Mutating a nanobody against a plasmid maintenance system killer protein

The target was a bacterial plasmid maintenance system killer protein, or possibly one domain of it.

Target sequence: MSAPPFELLFTTEAEKVIVDLRSQQQFASKFKKVRKALRLLEQEGPRHPGSHSHDDKSVPGPEGATLWESYVENRTPSAWRIWWIYGPGEGQLTIVTIGPHP

Starting nanobody, numbered sequentially along the chain: QVQLQESGGGLVQAGGSLRLSCAASGSIDNFIYMGWYRQAPGKQRELVAAIMRNGRKTYANSVKGRFTISRDNAANTVYLQMNSLKPEDTAVYYCNVALAKPGGRPAQYWGQGTQVTVSS

Predicted starting complex, target first:
């Protein structure tokens, strides 16, 4: 069982979201929240209560990497989340995408 | 559907080298990572090495400095160069691809495995 700190790996999609948020003044507050949420995952781990992590059973995959989501902001239906999976290695989390819940 | 085919396994003396290859059929344009896992008898499957689409690599501590993962984008192939092999590297080596599918949920695909045996 891995313990923090975790190494965060990013998909190209997740990197693009972060770059877009950082580059646009209108998203400065959201960018800060995303950075804080990512730091919490990295430094304290996904089981820290502040991340509100849970598995996303709404879209099951055929050969099932469990998709997890953690909240970026207050838990509302449209609140932004970070979607991530454990791996590929021990002590690693791969950030799949970041954004509002559809 | 993605199919993965490993090759390059075999029997080798300790201190020797092998190069594993994994060719993917089908589209992997949206892969999250490709990599190699291994499983020795009675042990859990463990990551050996992985490469992200942007070229970032990660390795198990037990193989750092000895193994090198690389990728040929044009041929949809990932390689594992294994140098300075030790008996504890003996295992079945599996190729793995994690894909981001439409709808956002990842899926994983595995090869059939190739045996690597390192004799003392």
């Amino acid at each position: 069982m891995s313990a923090p700190p975790f190494e965060l790996l990013f998909t190209t999609e997740a990197e693009k979201v972060i770059v877009d948020l950082r580059s646009q003044q209108q998203f400065a507050s959201k960018f800060k929240k995303v950075r804080k949420a990512l730091r919490l995952l990295e430094q304290e781990g996904p089981r820290h209560p502040g991340s509100h992590s849970h598995d996303d059973k709404s879209v099951p995959g055929p050969e099932g990497a469990t998709l997890w989501e953690s909240y970026v902001e207050n838990r509302t239906p449209s609140a932004w989340r970070i979607w991530w999976i454990y791996g590929p290695g021990e002590g690693q989390l791969t950030i799949v995408t970041i954004g509002p819940h559809p | 559907q993605v199919q993965l085919q490993e090759s390059g396994g075999g029997l080798v003396q300790a201190g020797g080298s092998l190069r594993l290859s994994c060719a993917a059929s089908g589209s992997i344009d949206n892969f999250i990572y490709m990599g190699w896992y291994r499983q020795a008898p009675g042990k859990q499957r463990e990551l050996v090495a992985a490469i992200m689409r942007n070229g970032r690599k990660t390795y198990a501590n037990s193989v750092k400095g000895r193994f090198t993962i690389s990728r040929d984008n044009a041929a949809n192939t990932v390689y594992l160069q294994m140098n300075s092999l030790k008996p504890e590297d003996t295992a079945v080596y599996y190729c793995n691809v994690a894909l981001a599918k439409p709808g956002g949920r990842p899926a994983q695909y595995w090869g059939q495995g190739t045996q690597v045996t390192v004799s003392s």

All structures and binding outcomes here were predicted by computation, not measured.

1. Mutating G to F at position 103 and P to A at position 106, both in CDR3, was predicted to boost binding. F103 made no lasting contact, and A106 only grazed target A65, L67 and I85, whereas the proline had rested against L67. Binder R105 lost its hold on target V59, but binder I32 gained contact with target I85, T94 and V96. This hydrophobic packing may explain the gain, though neither mutation was tested alone. The mutant became the baseline.

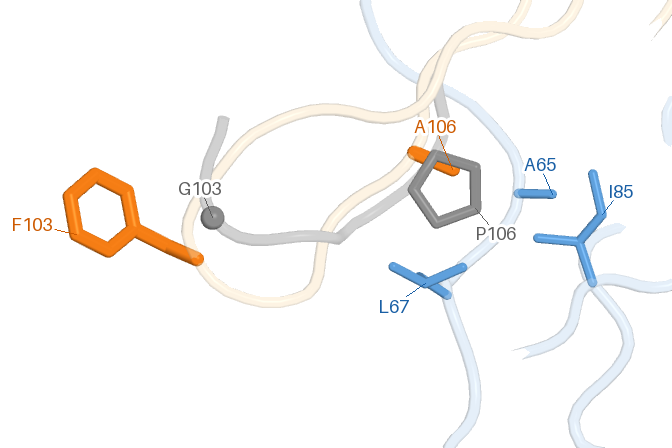
G to F at position 103 and P to A at position 106 near target A65, L67 and I85, with the old binder laid onto the new pose (old side chains gray, new orange, target blue). Throughout, dashed lines are the polar contacts of just the one model drawn; only those that persist from model to model count as bonds in the text.

2. With Y to Q at position 33 (CDR1) and Y to T at position 109 (CDR3), computed binding went down sharply. No reliable pose emerged. Binder Y33 had covered target I85, G87 and P88 and hydrogen-bonded to the Y86 backbone, while binder Y109 only brushed target P62. Losing Y33 was therefore the likelier cause.

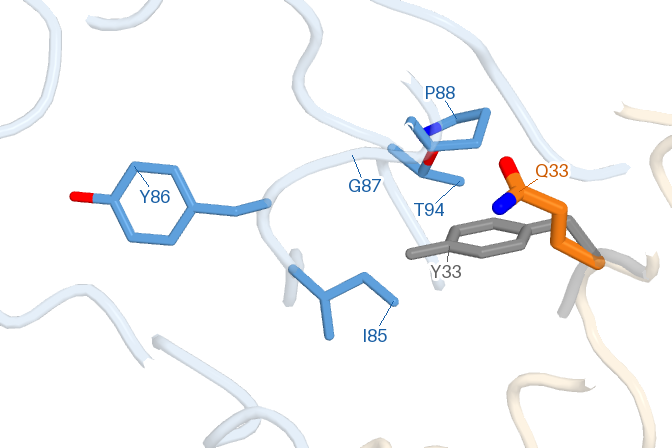
Y to Q at position 33, laid onto the baseline pose, with target I85, Y86, G87 and P88.

3. Changing Y to G at position 33 and R to K at position 56 (CDR2) was expected to reduce affinity greatly. Again the binder could not be placed with confidence. Glycine has no side chain to cover target I85 and P88, probably a greater loss than altering binder R56, which lightly touched target F10 and E15.

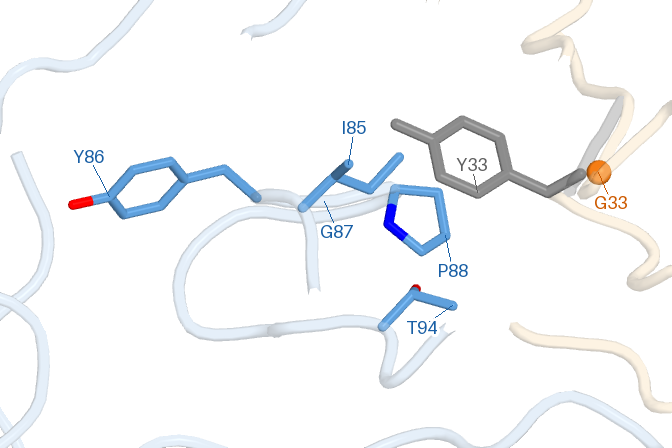
Y to G at position 33, laid onto the baseline pose, with target I85, G87 and P88.

4. The mutant with R to Y at position 56 and R to I at position 105 (CDR3) was inferior by the score. Y56 gained a hydrogen bond to target E7 and packing against L9, while I105, like the arginine, skimmed target L67. These contacts did not explain the decline, although removing positive charge near target E15 may have contributed.

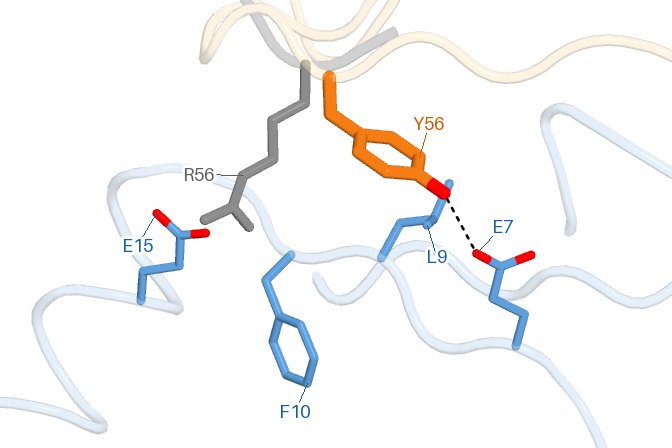
R to Y at position 56, with target E7, L9, F10 and E15.

5. Y to D at position 33 with N to T at position 54 (CDR2) was predicted to diminish binding severely. The pose was uncertain. Aspartate is short and charged, a poor substitute for a ring lying over target I85 and P88, and binder N54 had hydrogen-bonded to the backbone of target F10. Either loss could have mattered.

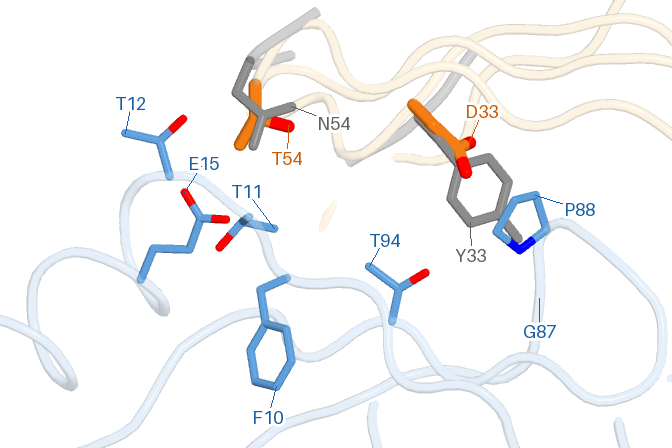
Y to D at position 33 and N to T at position 54, laid onto the baseline pose, with target F10, G87 and P88.

6. R to Y at position 105 left computed binding about level. The ring lay against target D56 and V59, where the arginine had merely brushed L67. The extra packing brought no evident benefit, and the baseline stayed.

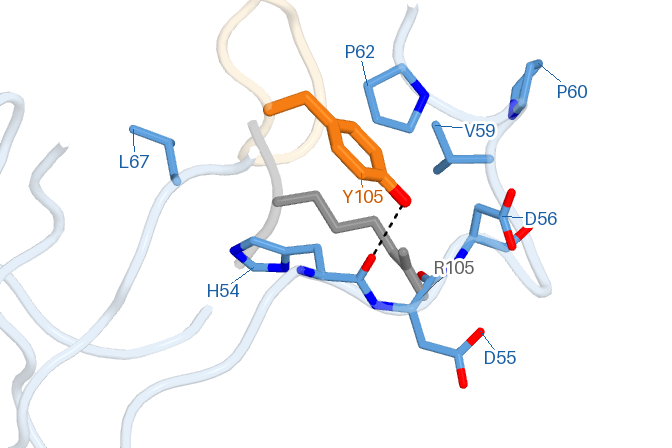
R to Y at position 105, with target D56, V59 and L67.

7. R to V at position 56 was expected to reduce affinity steeply. No dependable pose was found, a surprise given the arginine's faint contact with target F10 and E15. Short, branched valine may lack the reach and polarity suited to this spot near an acidic residue.

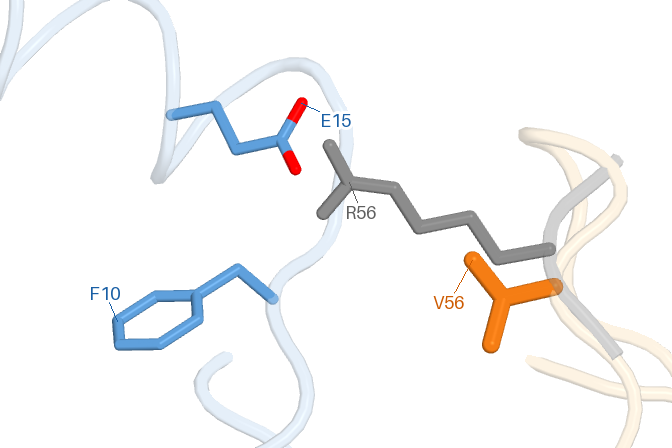
R to V at position 56, laid onto the baseline pose, with target F10 and E15.

8. After R to N at position 53 (CDR2), computed binding went up dramatically. The arginine had made no stable contact. Asparagine sat against target T11 and hydrogen-bonded to T12, including its backbone, and to E13. A compact amide, which both donates and accepts hydrogen bonds, apparently suited this polar stretch. Binder A106 also gained a backbone hydrogen bond with target A65, while binder Y33 lost its bond to target Y86. This mutant became the baseline.

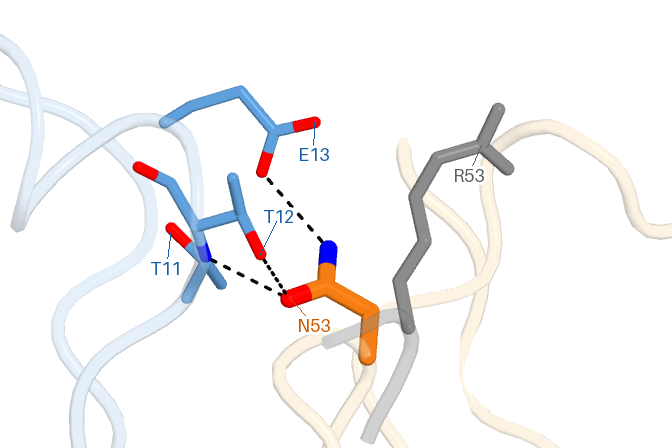
R to N at position 53, with target T11, T12 and E13.

9. G to I at position 104 (CDR3) was predicted to leave binding essentially unchanged. Isoleucine nestled against target L67, W83 and P102, where glycine had only grazed L67. Binder I32 lost contact with target T94, perhaps offsetting that gain. The mutation was not kept.

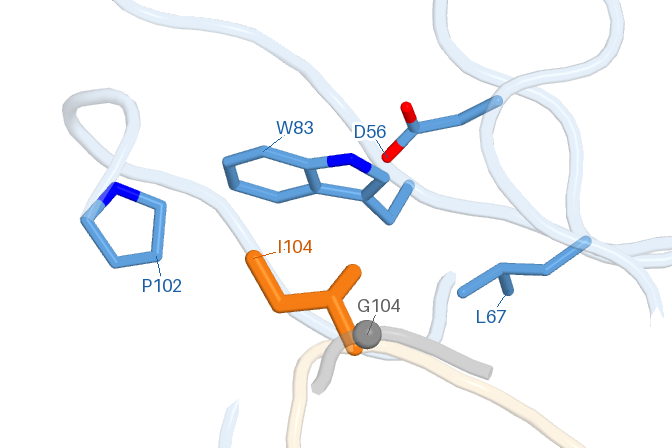
G to I at position 104, with target L67, W83 and P102.

10. R to P at position 105 was inferior to the baseline by the score. In that baseline the arginine leaned on target V59, whereas proline only skimmed V59, A65 and L67. Binder I32 and Y33 both lost contact with target T94. Proline restricts the backbone, which may have held the loop less favorably.

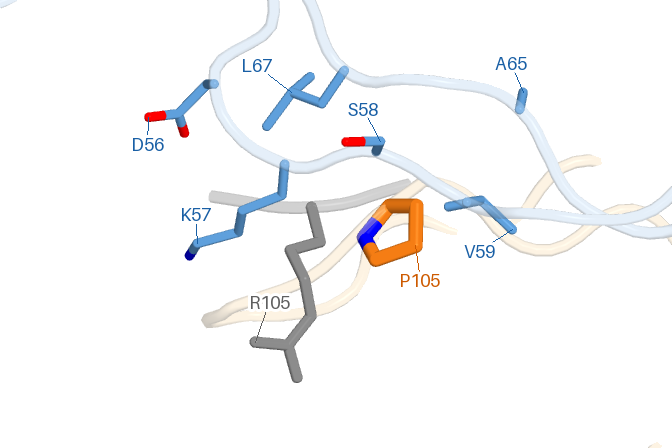
R to P at position 105, with target V59, A65 and L67.

11. Combining R to K at position 56 with K to R at position 101 (CDR3) had little effect on expected affinity. Binder R56 by now formed a salt bridge with target E15, and lysine preserved it, suggesting that either long, positive side chain could serve. R101 added only a glancing contact with target V59. The baseline stayed.

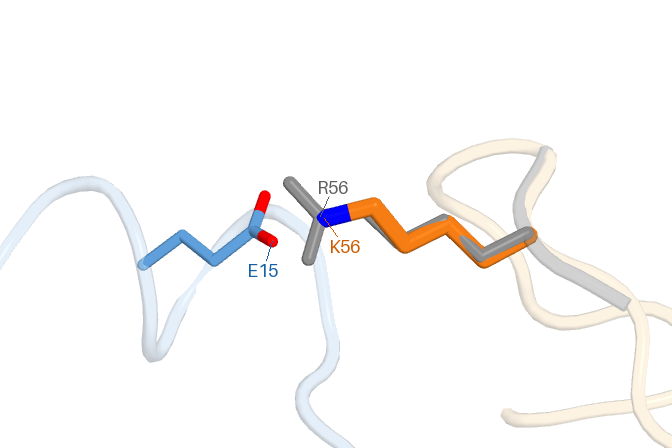
R to K at position 56, with target E15.

12. Computed binding held roughly steady with T to I at position 58 (CDR2). A hydrogen bond to target Q92 gave way to hydrophobic contact with target L9, apparently an even trade. Threonine was retained.

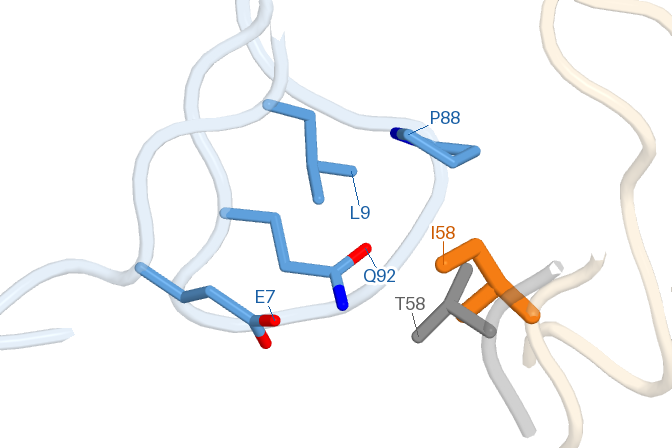
T to I at position 58, with target L9 and Q92.

13. G to R at position 104 with Q to Y at position 108 (CDR3) was expected to enhance affinity. The pose shifted. R104 formed a backbone-to-backbone hydrogen bond with target L67 and lay against W83 and T97, far more contact than glycine had made. Y108 settled on target I85, replacing the glutamine's faint contacts with E63, A65 and Y86. Binder N53 lost its bond to target E13. Both larger side chains plausibly covered nonpolar surface, but their contributions could not be separated. This pair entered the baseline.

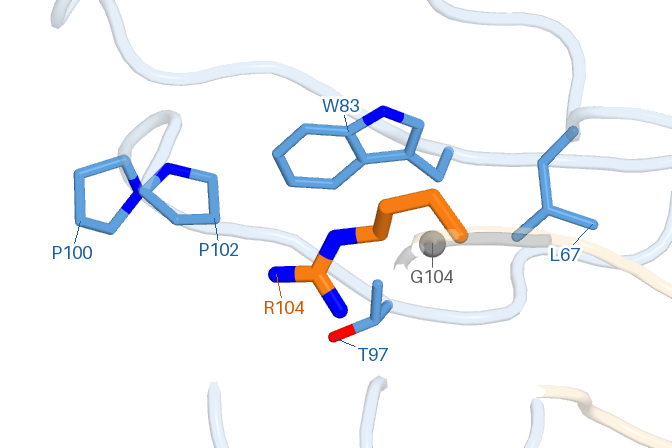
G to R at position 104, with target L67, W83 and T97.

14. Y to D at position 33 with R to T at position 105 was predicted to diminish binding. D33 formed a salt bridge with target K57 but gave up the tyrosine's packing on I85, G87 and P88. T105 contacted target A65 and T66, without the arginine's hydrogen bond to the E63 backbone. Binder Y37 and Y108 also lost their packing on target P88 and I85, respectively. The salt bridge seemingly could not repay these losses.

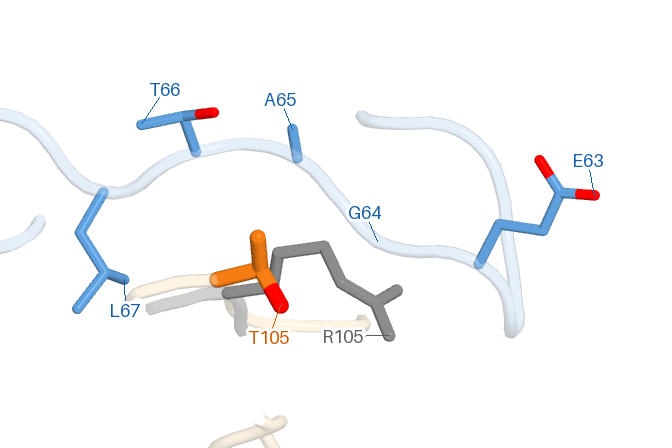
R to T at position 105, with target E63, A65 and T66.

15. Y to R at position 33 was about equal to the baseline by the score. Arginine kept the packing on target I85, G87 and P88 and added hydrogen bonds to T94 and the backbones of Y86 and G87. Its long side chain suggested that coverage of this patch mattered more than an aromatic ring. Tyrosine stayed.

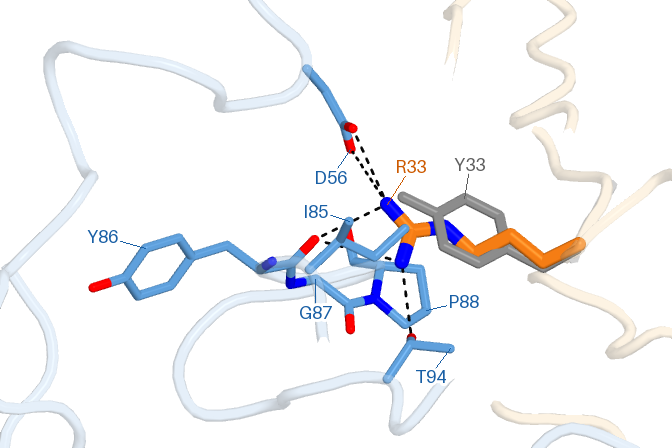
Y to R at position 33, with target I85, Y86, G87, P88 and T94.

16. Computed binding went down with A to Q at position 98 (CDR3). Glutamine pressed against target I85, which alanine had only brushed, but binder Y108 lost that same contact and binder M52 left target P88. The larger polar residue may have displaced a better partner for I85.

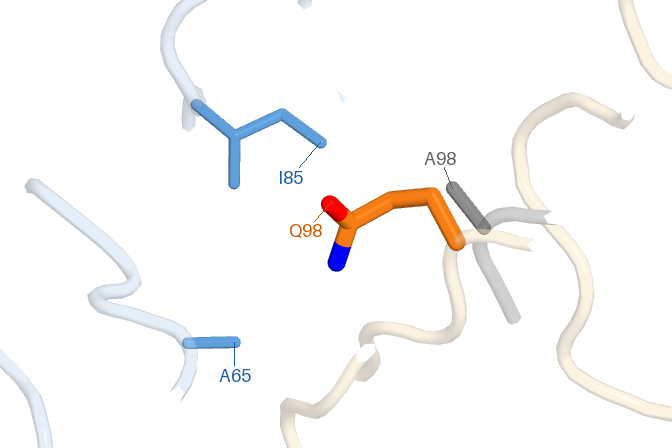
A to Q at position 98, with target A65 and I85.

The best design was mutant 13, carrying N53, F103, R104, A106 and Y108. It was predicted to bind far better than the starting nanobody, with a confidently modelled interface.

Final sequence: QVQLQESGGGLVQAGGSLRLSCAASGSIDNFIYMGWYRQAPGKQRELVAAIMNNGRKTYANSVKGRFTISRDNAANTVYLQMNSLKPEDTAVYYCNVALAKPFRRAAYYWGQGTQVTVSS

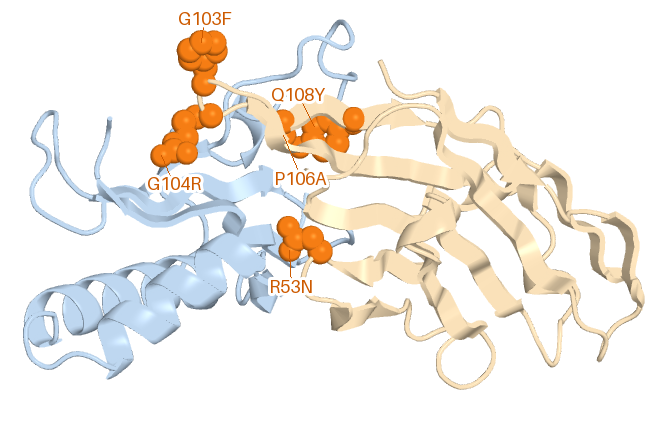
The final complex, with the target pale blue, the binder pale orange and side chains that differ from the start as orange spheres.

The predictions favored broad, largely nonpolar coverage of target I85 and P88, supplied by binder I32, Y33, Y37, L47, A50, M52 and Y108. Position 33 did best with a large side chain, tyrosine or arginine. Along target F10 to E15, the predictions favored compact hydrogen-bonding residues, N53 and N54, with arginine or lysine at binder position 56. In CDR3, the preferred design paired the backbones of binder R104 and A106 with target L67 and A65, and laid R104 against target W83 and T97. Binder position 58 tolerated threonine or isoleucine.

The predictions argued against valine at binder position 56, proline at 105 and glutamine at 98. Glycine, aspartate and glutamine at 33 also fared poorly, though each was tested only alongside another mutation. Added contacts alone were no guarantee of better predicted binding.